The starting design is a 118-residue nanobody (VHH) directed at the Rho-binding antiterminator from Ignavibacteriota. It sits across a helix of the target and reaches a nearby strand with CDR3. Structures and effects on binding are all estimates from a structure prediction model, plausible but never measured. Residues are numbered sequentially along each chain, not by an antibody scheme.

Target sequence: MQNYSPINCSFYDQLENAIVIKEKVLFEYLNENQSMEKYEGILLDIYSRDKAEFVKLADGCSVRLDFIHKLNDIENIGSCKI

Starting nanobody: QVQLQESGGGLVQAGGSLRLSCAASAAIISNMYFGWYRQAPGKERAAAAAAGRGGGTAAADSVKGRFTISRDNAKNTVYLQMNSLKPEDTAVYYCAALRFSPRRETYWGQGTQVTVSS

Predicted structure:
């Protein structure tokens, strides 16, 4: 299992905004088989498990934040150090 | 423990403006996501506007262009500027501070009533 890399703070804000406002988003991510998936819907929550952070999708799936490729037109590039 | 105190609510005519303030009791405000939520009679509490640590903001479609959220981390205070108010904006407004990870934690203020008369 690949070590978790914290994502960019600005991108993190975008995820939180979408969750709080319940915005329908176009969401692209790498699944557990390293294949690109697309999802269109709302994001429910963010949580931590095993030193990694995940976003919960309305379809029941959870996606590790560093596997997210794109939220709408925004690419997940870089990292956030706090 | 984070304590949040709203102020600035009241009665205002349609088309008017109000500025709500939310003072936080602890310096963790710079480390948290903030939102203004509202609850109209008979409805569920819903987010109106929100601001993240990185400066990104969002607003519900019903208030976009009319409500502006801002934060002053030095004063541990968050503001909601409400312009072009409509009777539909009548609600109790709640300030909320949120932490999503490791698990969702939400701290609520007591609420401030905003009433917009026609």

On the target helix, the binder's Tyr33 (CDR1) lies against Glu16, Asn17 and Val20 and hydrogen-bonds to Asn17. Framework Ala47 meets Val20. In CDR2, the backbone of Arg53 and Gly54 hydrogen-bonds to the target's Asp13, while Ala58 rests on Asn17 and Ile21.

In CDR3, Phe100 covers the target's Glu16, Ile19 and Val20. Ser101 hydrogen-bonds to Ser48 and Glu53, and Pro102 shares a backbone hydrogen bond with Ser48. Arg104 bonds to the backbone of Leu44 and forms a salt bridge with Asp45. This design is the first baseline. Every mutation is in the binder, and each variant is built on and compared with the baseline then current.

Phe100Leu, in CDR3, leaves predicted binding unchanged. Leucine keeps the target's Glu16 and Val20 but no longer reaches Ile19. The binder's Tyr33 shifts from Asn17 to a hydrogen bond with Asp13, and Ala50 comes against Asn17 and Val20. A smaller hydrophobic side chain seems adequate, but Phe100 stays.

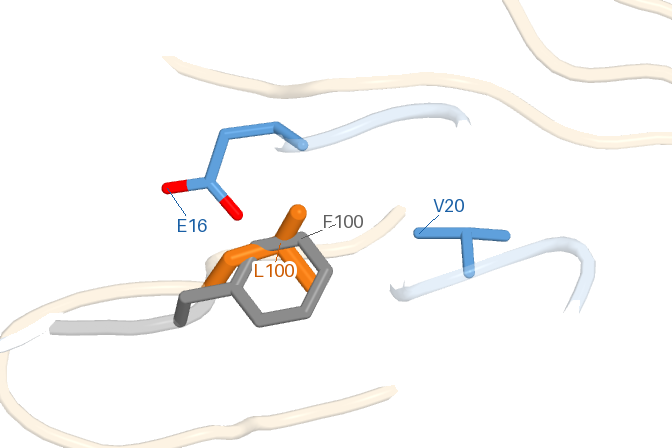
Phe100Leu beside the target's Glu16 and Val20, with the old binder laid onto the new pose; the old side chain is gray, the new one orange and target residues blue. These views use one predicted model apiece and draw its polar contacts as dashes; the text follows the consensus of the predictions, so the two can differ.

Pro102Arg, in CDR3, is predicted to impair binding. Proline made a backbone hydrogen bond with the target's Ser48, whereas the arginine variant cannot be placed reliably on the target. A long, charged side chain may suit this spot poorly, though there are no new contacts to confirm that.

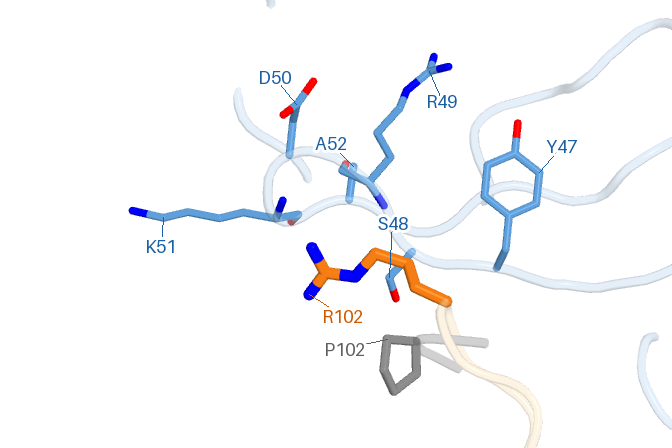
Pro102Arg laid onto the earlier design's pose, near the target's Tyr47, Ser48, Arg49 and Asp50.

Ala59Ile, in CDR2, makes no difference to predicted binding. Both side chains only graze the target's Ile21, so the added hydrophobic bulk apparently finds little to cover. Ala59 remains.

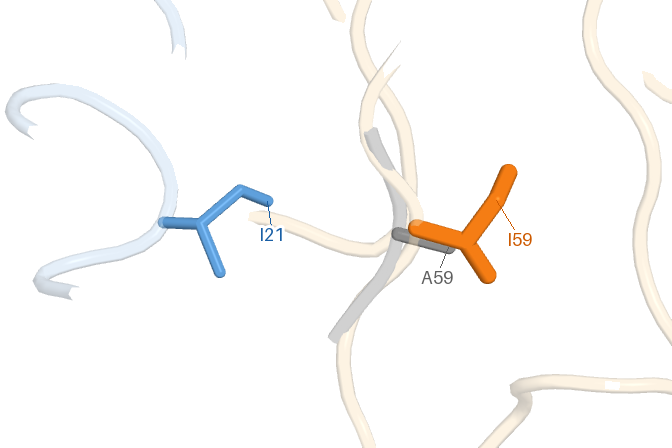
Ala59Ile with the target's Ile21.

Gly55Val + Ser101Gly + Arg104Gln gives a large predicted loss. No dependable pose is found. The variant puts a branched residue in CDR2 beside the target's Asp13, deletes the hydroxyl that bonded to Ser48 and Glu53, and removes the charge that paired with Asp45. Any of these could contribute.

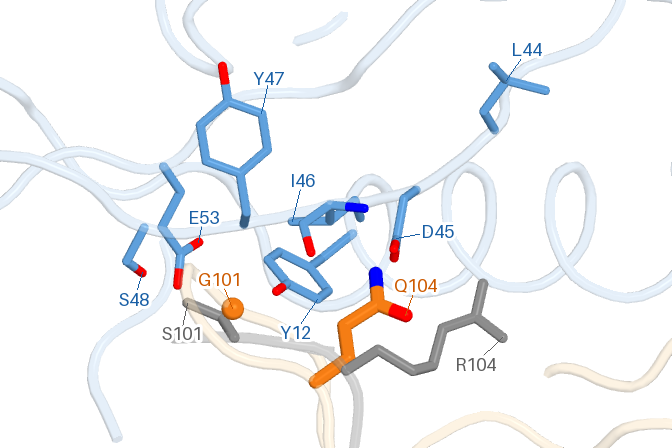
Ser101Gly + Arg104Gln laid onto the earlier design's pose, with the target's Leu44, Asp45, Ser48 and Glu53.

Tyr33Thr, in CDR1, is a far better predicted binder. Threonine gives up the ring's contacts with the target's Asn17 and Val20 and makes a hydrogen bond to Glu16. Meanwhile the binder's framework Tyr37 now reaches Val20, and Ala50 settles against Asn17 and Val20. The tyrosine probably held the helix away from the nanobody's face, and the smaller residue allows a closer fit. This variant becomes the baseline.

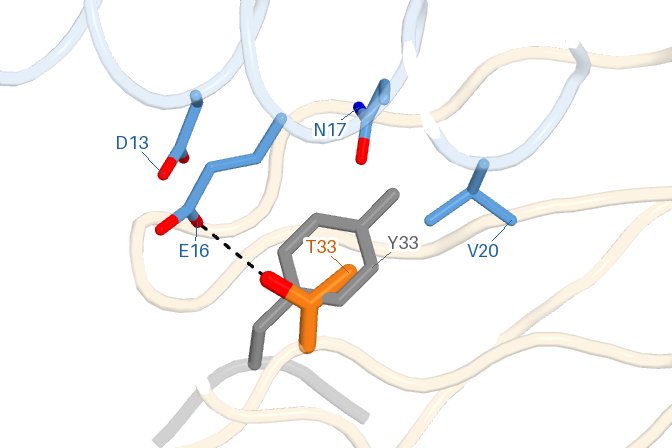
Tyr33Thr with the target's Asp13, Glu16, Asn17 and Val20.

With Pro102Val, predicted binding is unchanged. In this baseline the proline only brushes the target's Ser48, and valine has no lasting contact at all. The binder's Ser101 loses its hydrogen bond to Ser48, while Arg104 regains one to the backbone of Leu44. These shifts may cancel, and Pro102 is kept.

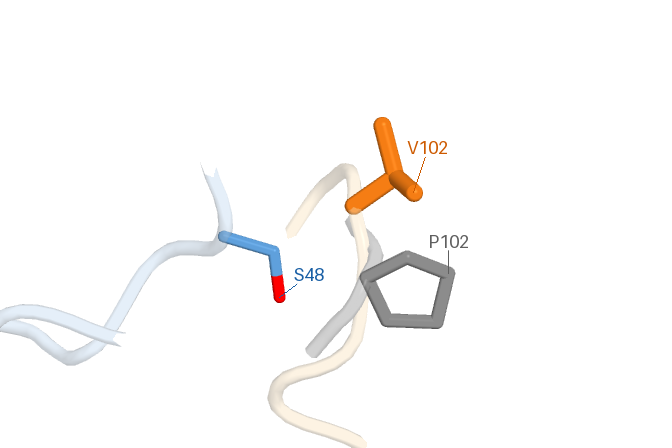
Pro102Val with the target's Ser48.

Ser101Leu, in CDR3, improves predicted binding. Serine offered a hydrogen bond to the target's Ser48, whereas leucine lies across Ile46, Tyr47, Ser48 and Glu53. Covering this partly hydrophobic strand surface is probably worth more than a polar bond that water can also supply. Leu101 joins Thr33 in the baseline.

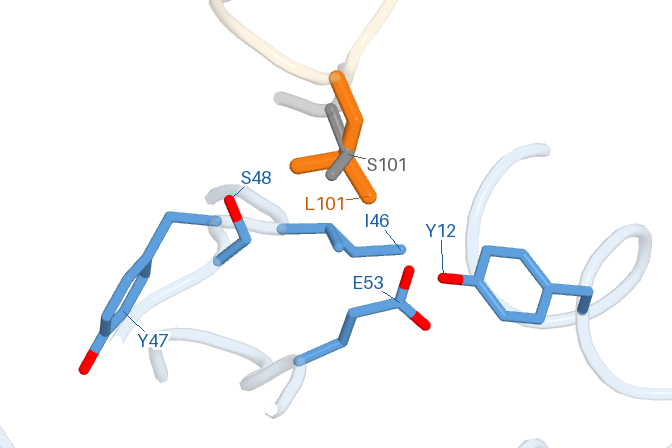
Ser101Leu with the target's Ile46, Tyr47, Ser48 and Glu53.

Leu101Ile is neither a predicted gain nor a loss. Isoleucine still covers the target's Ile46, Tyr47 and Ser48, though it misses Glu53 and the binder's Phe100 slips off Val20. The site appears to ask for hydrophobic bulk more than for an exact shape. Leucine stays.

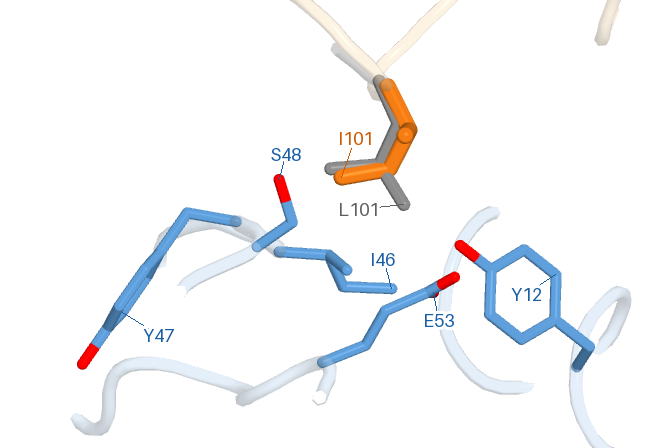
Leu101Ile with the target's Ile46, Tyr47, Ser48 and Glu53.

Ala50Tyr + Gly54Arg + Arg104Trp is a much poorer predicted binder. Its position on the target is uncertain. In the baseline, Ala50 of CDR2 fits against the target's Asn17, Val20 and Ile21, where a tyrosine may well lack room. However, the variant also adds a long side chain where Gly54 bonded to Asp13 and removes the charge facing Asp45, so the cause is unresolved.

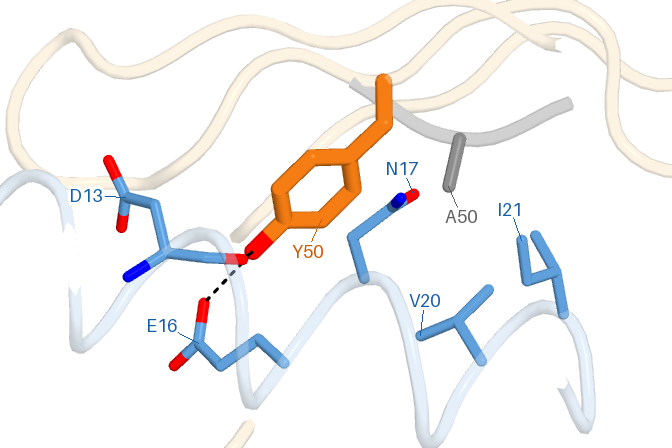
Ala50Tyr with the target's Asn17, Val20 and Ile21.

Ala58Asp, in CDR2, has no appreciable effect on predicted binding. Alanine touched the target's Asn17, and aspartate touches Ile21 instead. The carboxylate finds no polar partner, so one modest contact seems simply to replace another. It is not adopted.

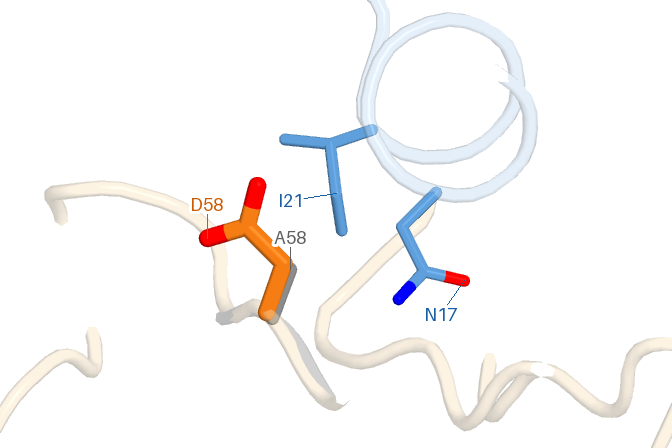
Ala58Asp with the target's Asn17 and Ile21.

Gly54Ser + Gly56Asn + Ala58Leu, all in CDR2, yields a predicted gain. Ser54 keeps the backbone hydrogen bond to the target's Asp13 and adds contact with Cys9. Asn56 keeps the backbone bonds to Asp13 and Asn17, and adds hydrogen bonds to Ser10, Asp13 and Gln14. Leu58 spans both Asn17 and Ile21.

An amide that both donates and accepts hydrogen bonds suits the polar start of the helix, as leucine suits its more hydrophobic end. No mutation can be credited individually, and all three enter the baseline.

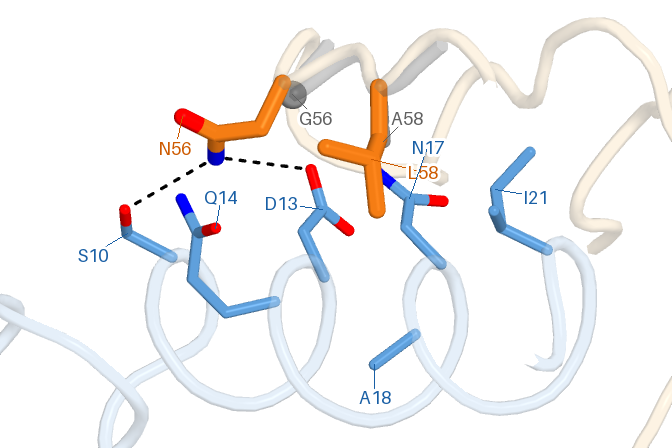
Gly56Asn + Ala58Leu with the target's Ser10, Asp13, Gln14, Asn17 and Ile21.

Predicted binding is reduced by Arg53His + Pro102Tyr + Arg104Asn. His53 retains the backbone bond to the target's Asp13 but loses the salt bridge that Arg53 makes with Glu16 in this baseline. Asn104 scarcely reaches Asp45. Tyr102 now rests on Ser48 and the binder's Leu101 meets Tyr12, but these additions apparently cannot repay the loss of two charge pairs.

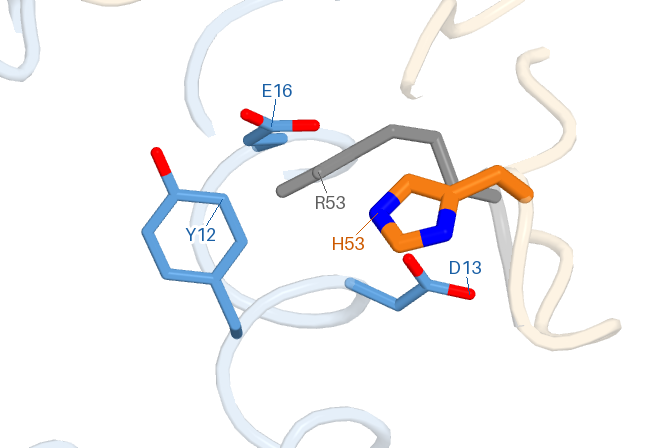
Arg53His with the target's Tyr12, Asp13 and Glu16.

Arg53Lys, in CDR2, holds predicted binding level. Lysine preserves both the backbone bond to the target's Asp13 and the salt bridge with Glu16, and it also touches Tyr12. Either long, positive side chain seems able to serve here. The baseline keeps arginine.

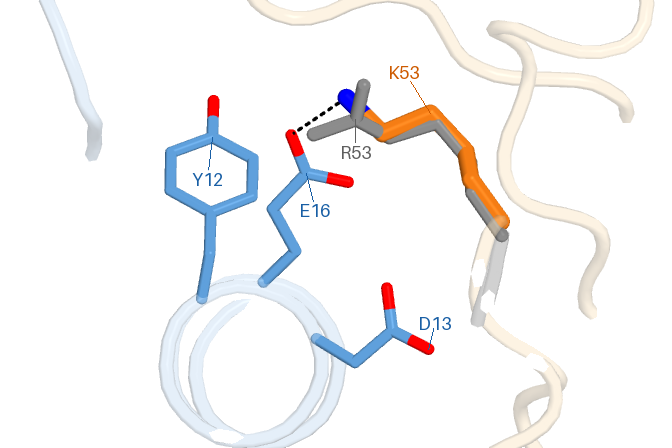
Arg53Lys with the target's Tyr12, Asp13 and Glu16.

Leu98His, in CDR3, is an equally good predicted binder. Histidine lies against the target's Val20 just as leucine did, which suggests that this contact tolerates a more polar partner of similar size. Leu98 is retained.

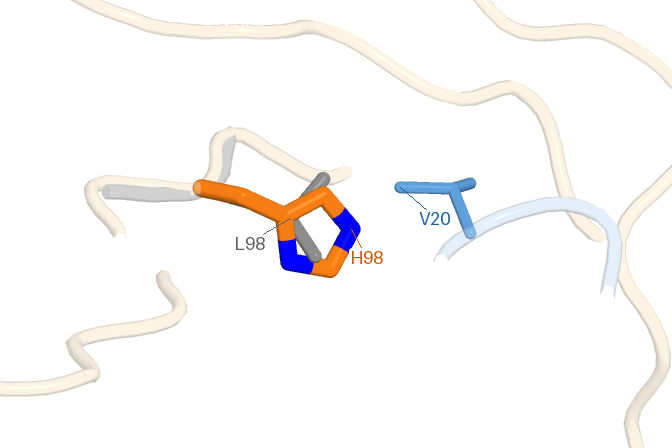
Leu98His with the target's Val20.

Arg53Tyr + Leu58Glu + Arg104Lys is predicted to impair binding. Tyr53 keeps the backbone bond to the target's Asp13 but cannot form the salt bridge with Glu16. Glu58 touches Ile21 and lets go of Asn17. Lys104, although positive, makes only marginal contact with Asp45, so charge alone does not secure that pairing. The binder's Ser54, Asn56 and Leu101 pick up contacts, but the lost salt bridges probably count for more.

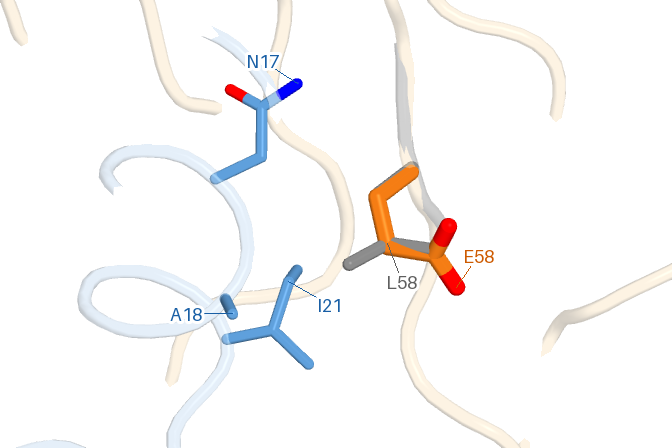
Leu58Glu with the target's Asn17, Ala18 and Ile21.

Ser54Lys, in CDR2, does not alter predicted binding. Lysine keeps the contact with the target's Cys9 and the backbone bond to Asp13, and it lies along Asp13 without forming a salt bridge. The binder's Arg53 gains contact with Tyr12, and Asn56 bonds to the backbone of Ser10. Position 54 seems to work mainly through its backbone, and serine stays.

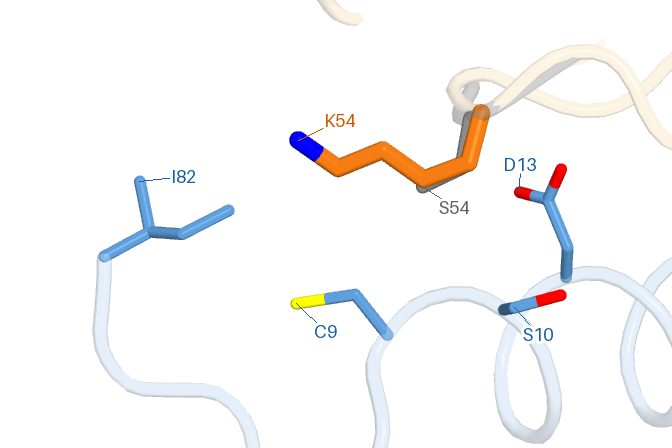
Ser54Lys with the target's Cys9, Ser10 and Asp13.

Leu58Phe results in a predicted loss. Phenylalanine keeps the target's Asn17 and Ile21 and adds Ala18, while the binder's Asn56 and Leu101 gain contacts with Ser10 and Tyr12, respectively. The contacts do not explain the outcome. A rigid ring may simply fit the helix less comfortably than leucine, which is kept.

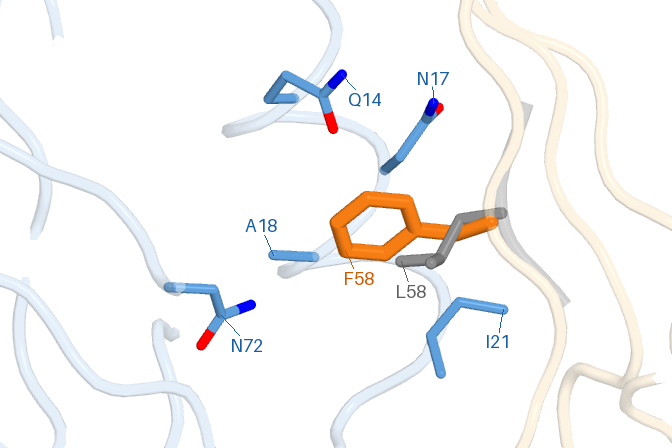
Leu58Phe with the target's Asn17, Ala18 and Ile21.

Gly52Leu + Leu58Val + Arg104Ala sharply reduces predicted binding. In CDR2, Leu52 presses on the target's Asp13 and Glu16, and the backbone bond that glycine made to Asn17 is gone. Val58 still meets Asn17 and Ile21, while Ala104 touches Asp45 with no salt bridge.

The binder's Ser54 and Pro102 gain hydrogen bonds, but Tyr37 loses Val20 and Ala50 loses Asn17 and Val20. These are the very contacts that arrived with Thr33. Bulk at position 52 may push the helix away again, although its effect cannot be separated from the other two mutations.

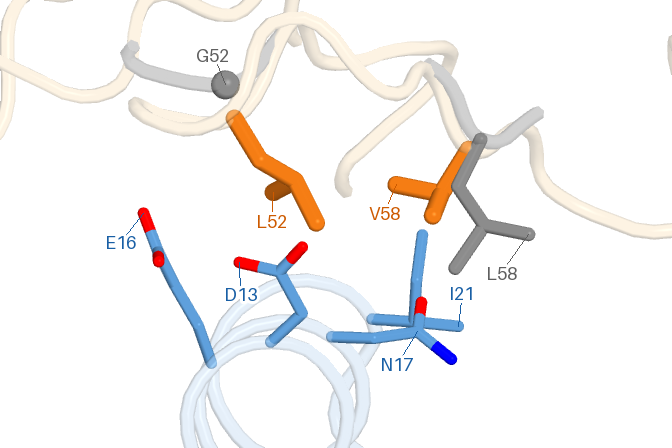
Gly52Leu + Leu58Val with the target's Asp13, Glu16, Asn17 and Ile21, the old binder laid onto the new pose.

Ile28Ser + Asn56Gly + Leu101Gly is a poorer predicted binder. Position 28, in CDR1, makes no consistent contact with either side chain. Gly56 keeps the backbone bonds to the target's Asp13 and Asn17 but loses the amide's bonds to Ser10, Asp13 and Gln14. Gly101 leaves the strand surface nearly bare, only skimming Ile46. These two deletions probably account for the loss, despite a new contact between the binder's Leu58 and the target's Ala18.

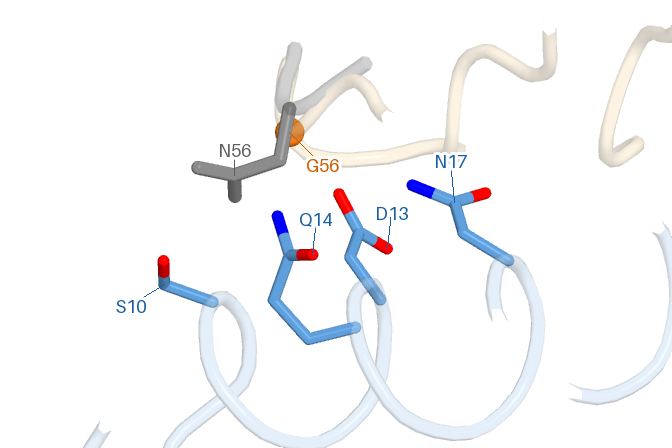
Asn56Gly with the target's Ser10, Asp13, Gln14 and Asn17.

The best design overall carries Tyr33Thr + Gly54Ser + Gly56Asn + Ala58Leu + Ser101Leu. It is a far better predicted binder than the starting design, and its interface is modelled with confidence.

Final nanobody: QVQLQESGGGLVQAGGSLRLSCAASAAIISNMTFGWYRQAPGKERAAAAAAGRSGNTLAADSVKGRFTISRDNAKNTVYLQMNSLKPEDTAVYYCAALRFLPRRETYWGQGTQVTVSS

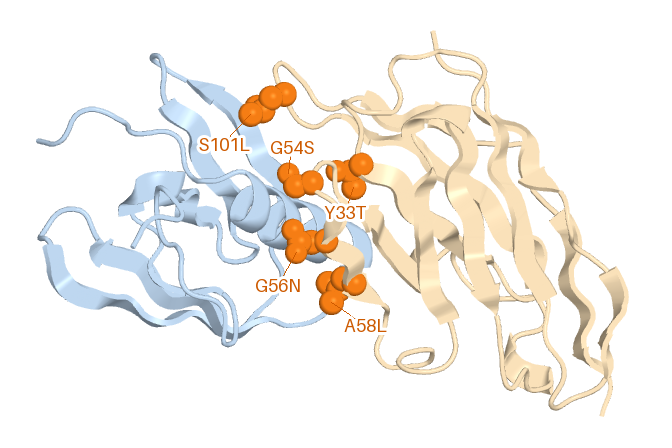
The whole final complex, with the target pale blue, the binder pale orange and the side chains that differ from the start as orange spheres.

For this target, the predictions favor a close fit around the helix residues Asn17, Val20 and Ile21. A small polar residue at binder position 33 gives the largest predicted gain, with threonine bonding to Glu16. Ala47, Ala50 and Gly52 lie close to the helix, while Tyr37, Leu98 and Phe100 surround Val20. At position 101, a branched hydrophobic residue, leucine or isoleucine, is favored for covering the target's Ile46, Tyr47 and Ser48.

Toward the polar start of the helix, the predictions favor a CDR2 backbone that hydrogen-bonds to Asp13 and Asn17. The combination of Ser54, Asn56 and Leu58 builds on it, with the asparagine reaching Ser10, Asp13 and Gln14. They also favor positive partners for the target's acids: arginine or lysine at position 53 for Glu16, and arginine at 104 for Asp45. Every variant lacking either salt-bridging residue is a predicted loss, though each carries other mutations too.

The predictions argue against tyrosine at binder position 33, phenylalanine at 58 and, at least in the starting design, arginine at 102. Bulk at 50 or 52 is also suspect, on evidence from combined mutations only. The single substitutions tried at 54, 59, 98 and 100 leave predicted binding unchanged, which suggests some freedom at those positions.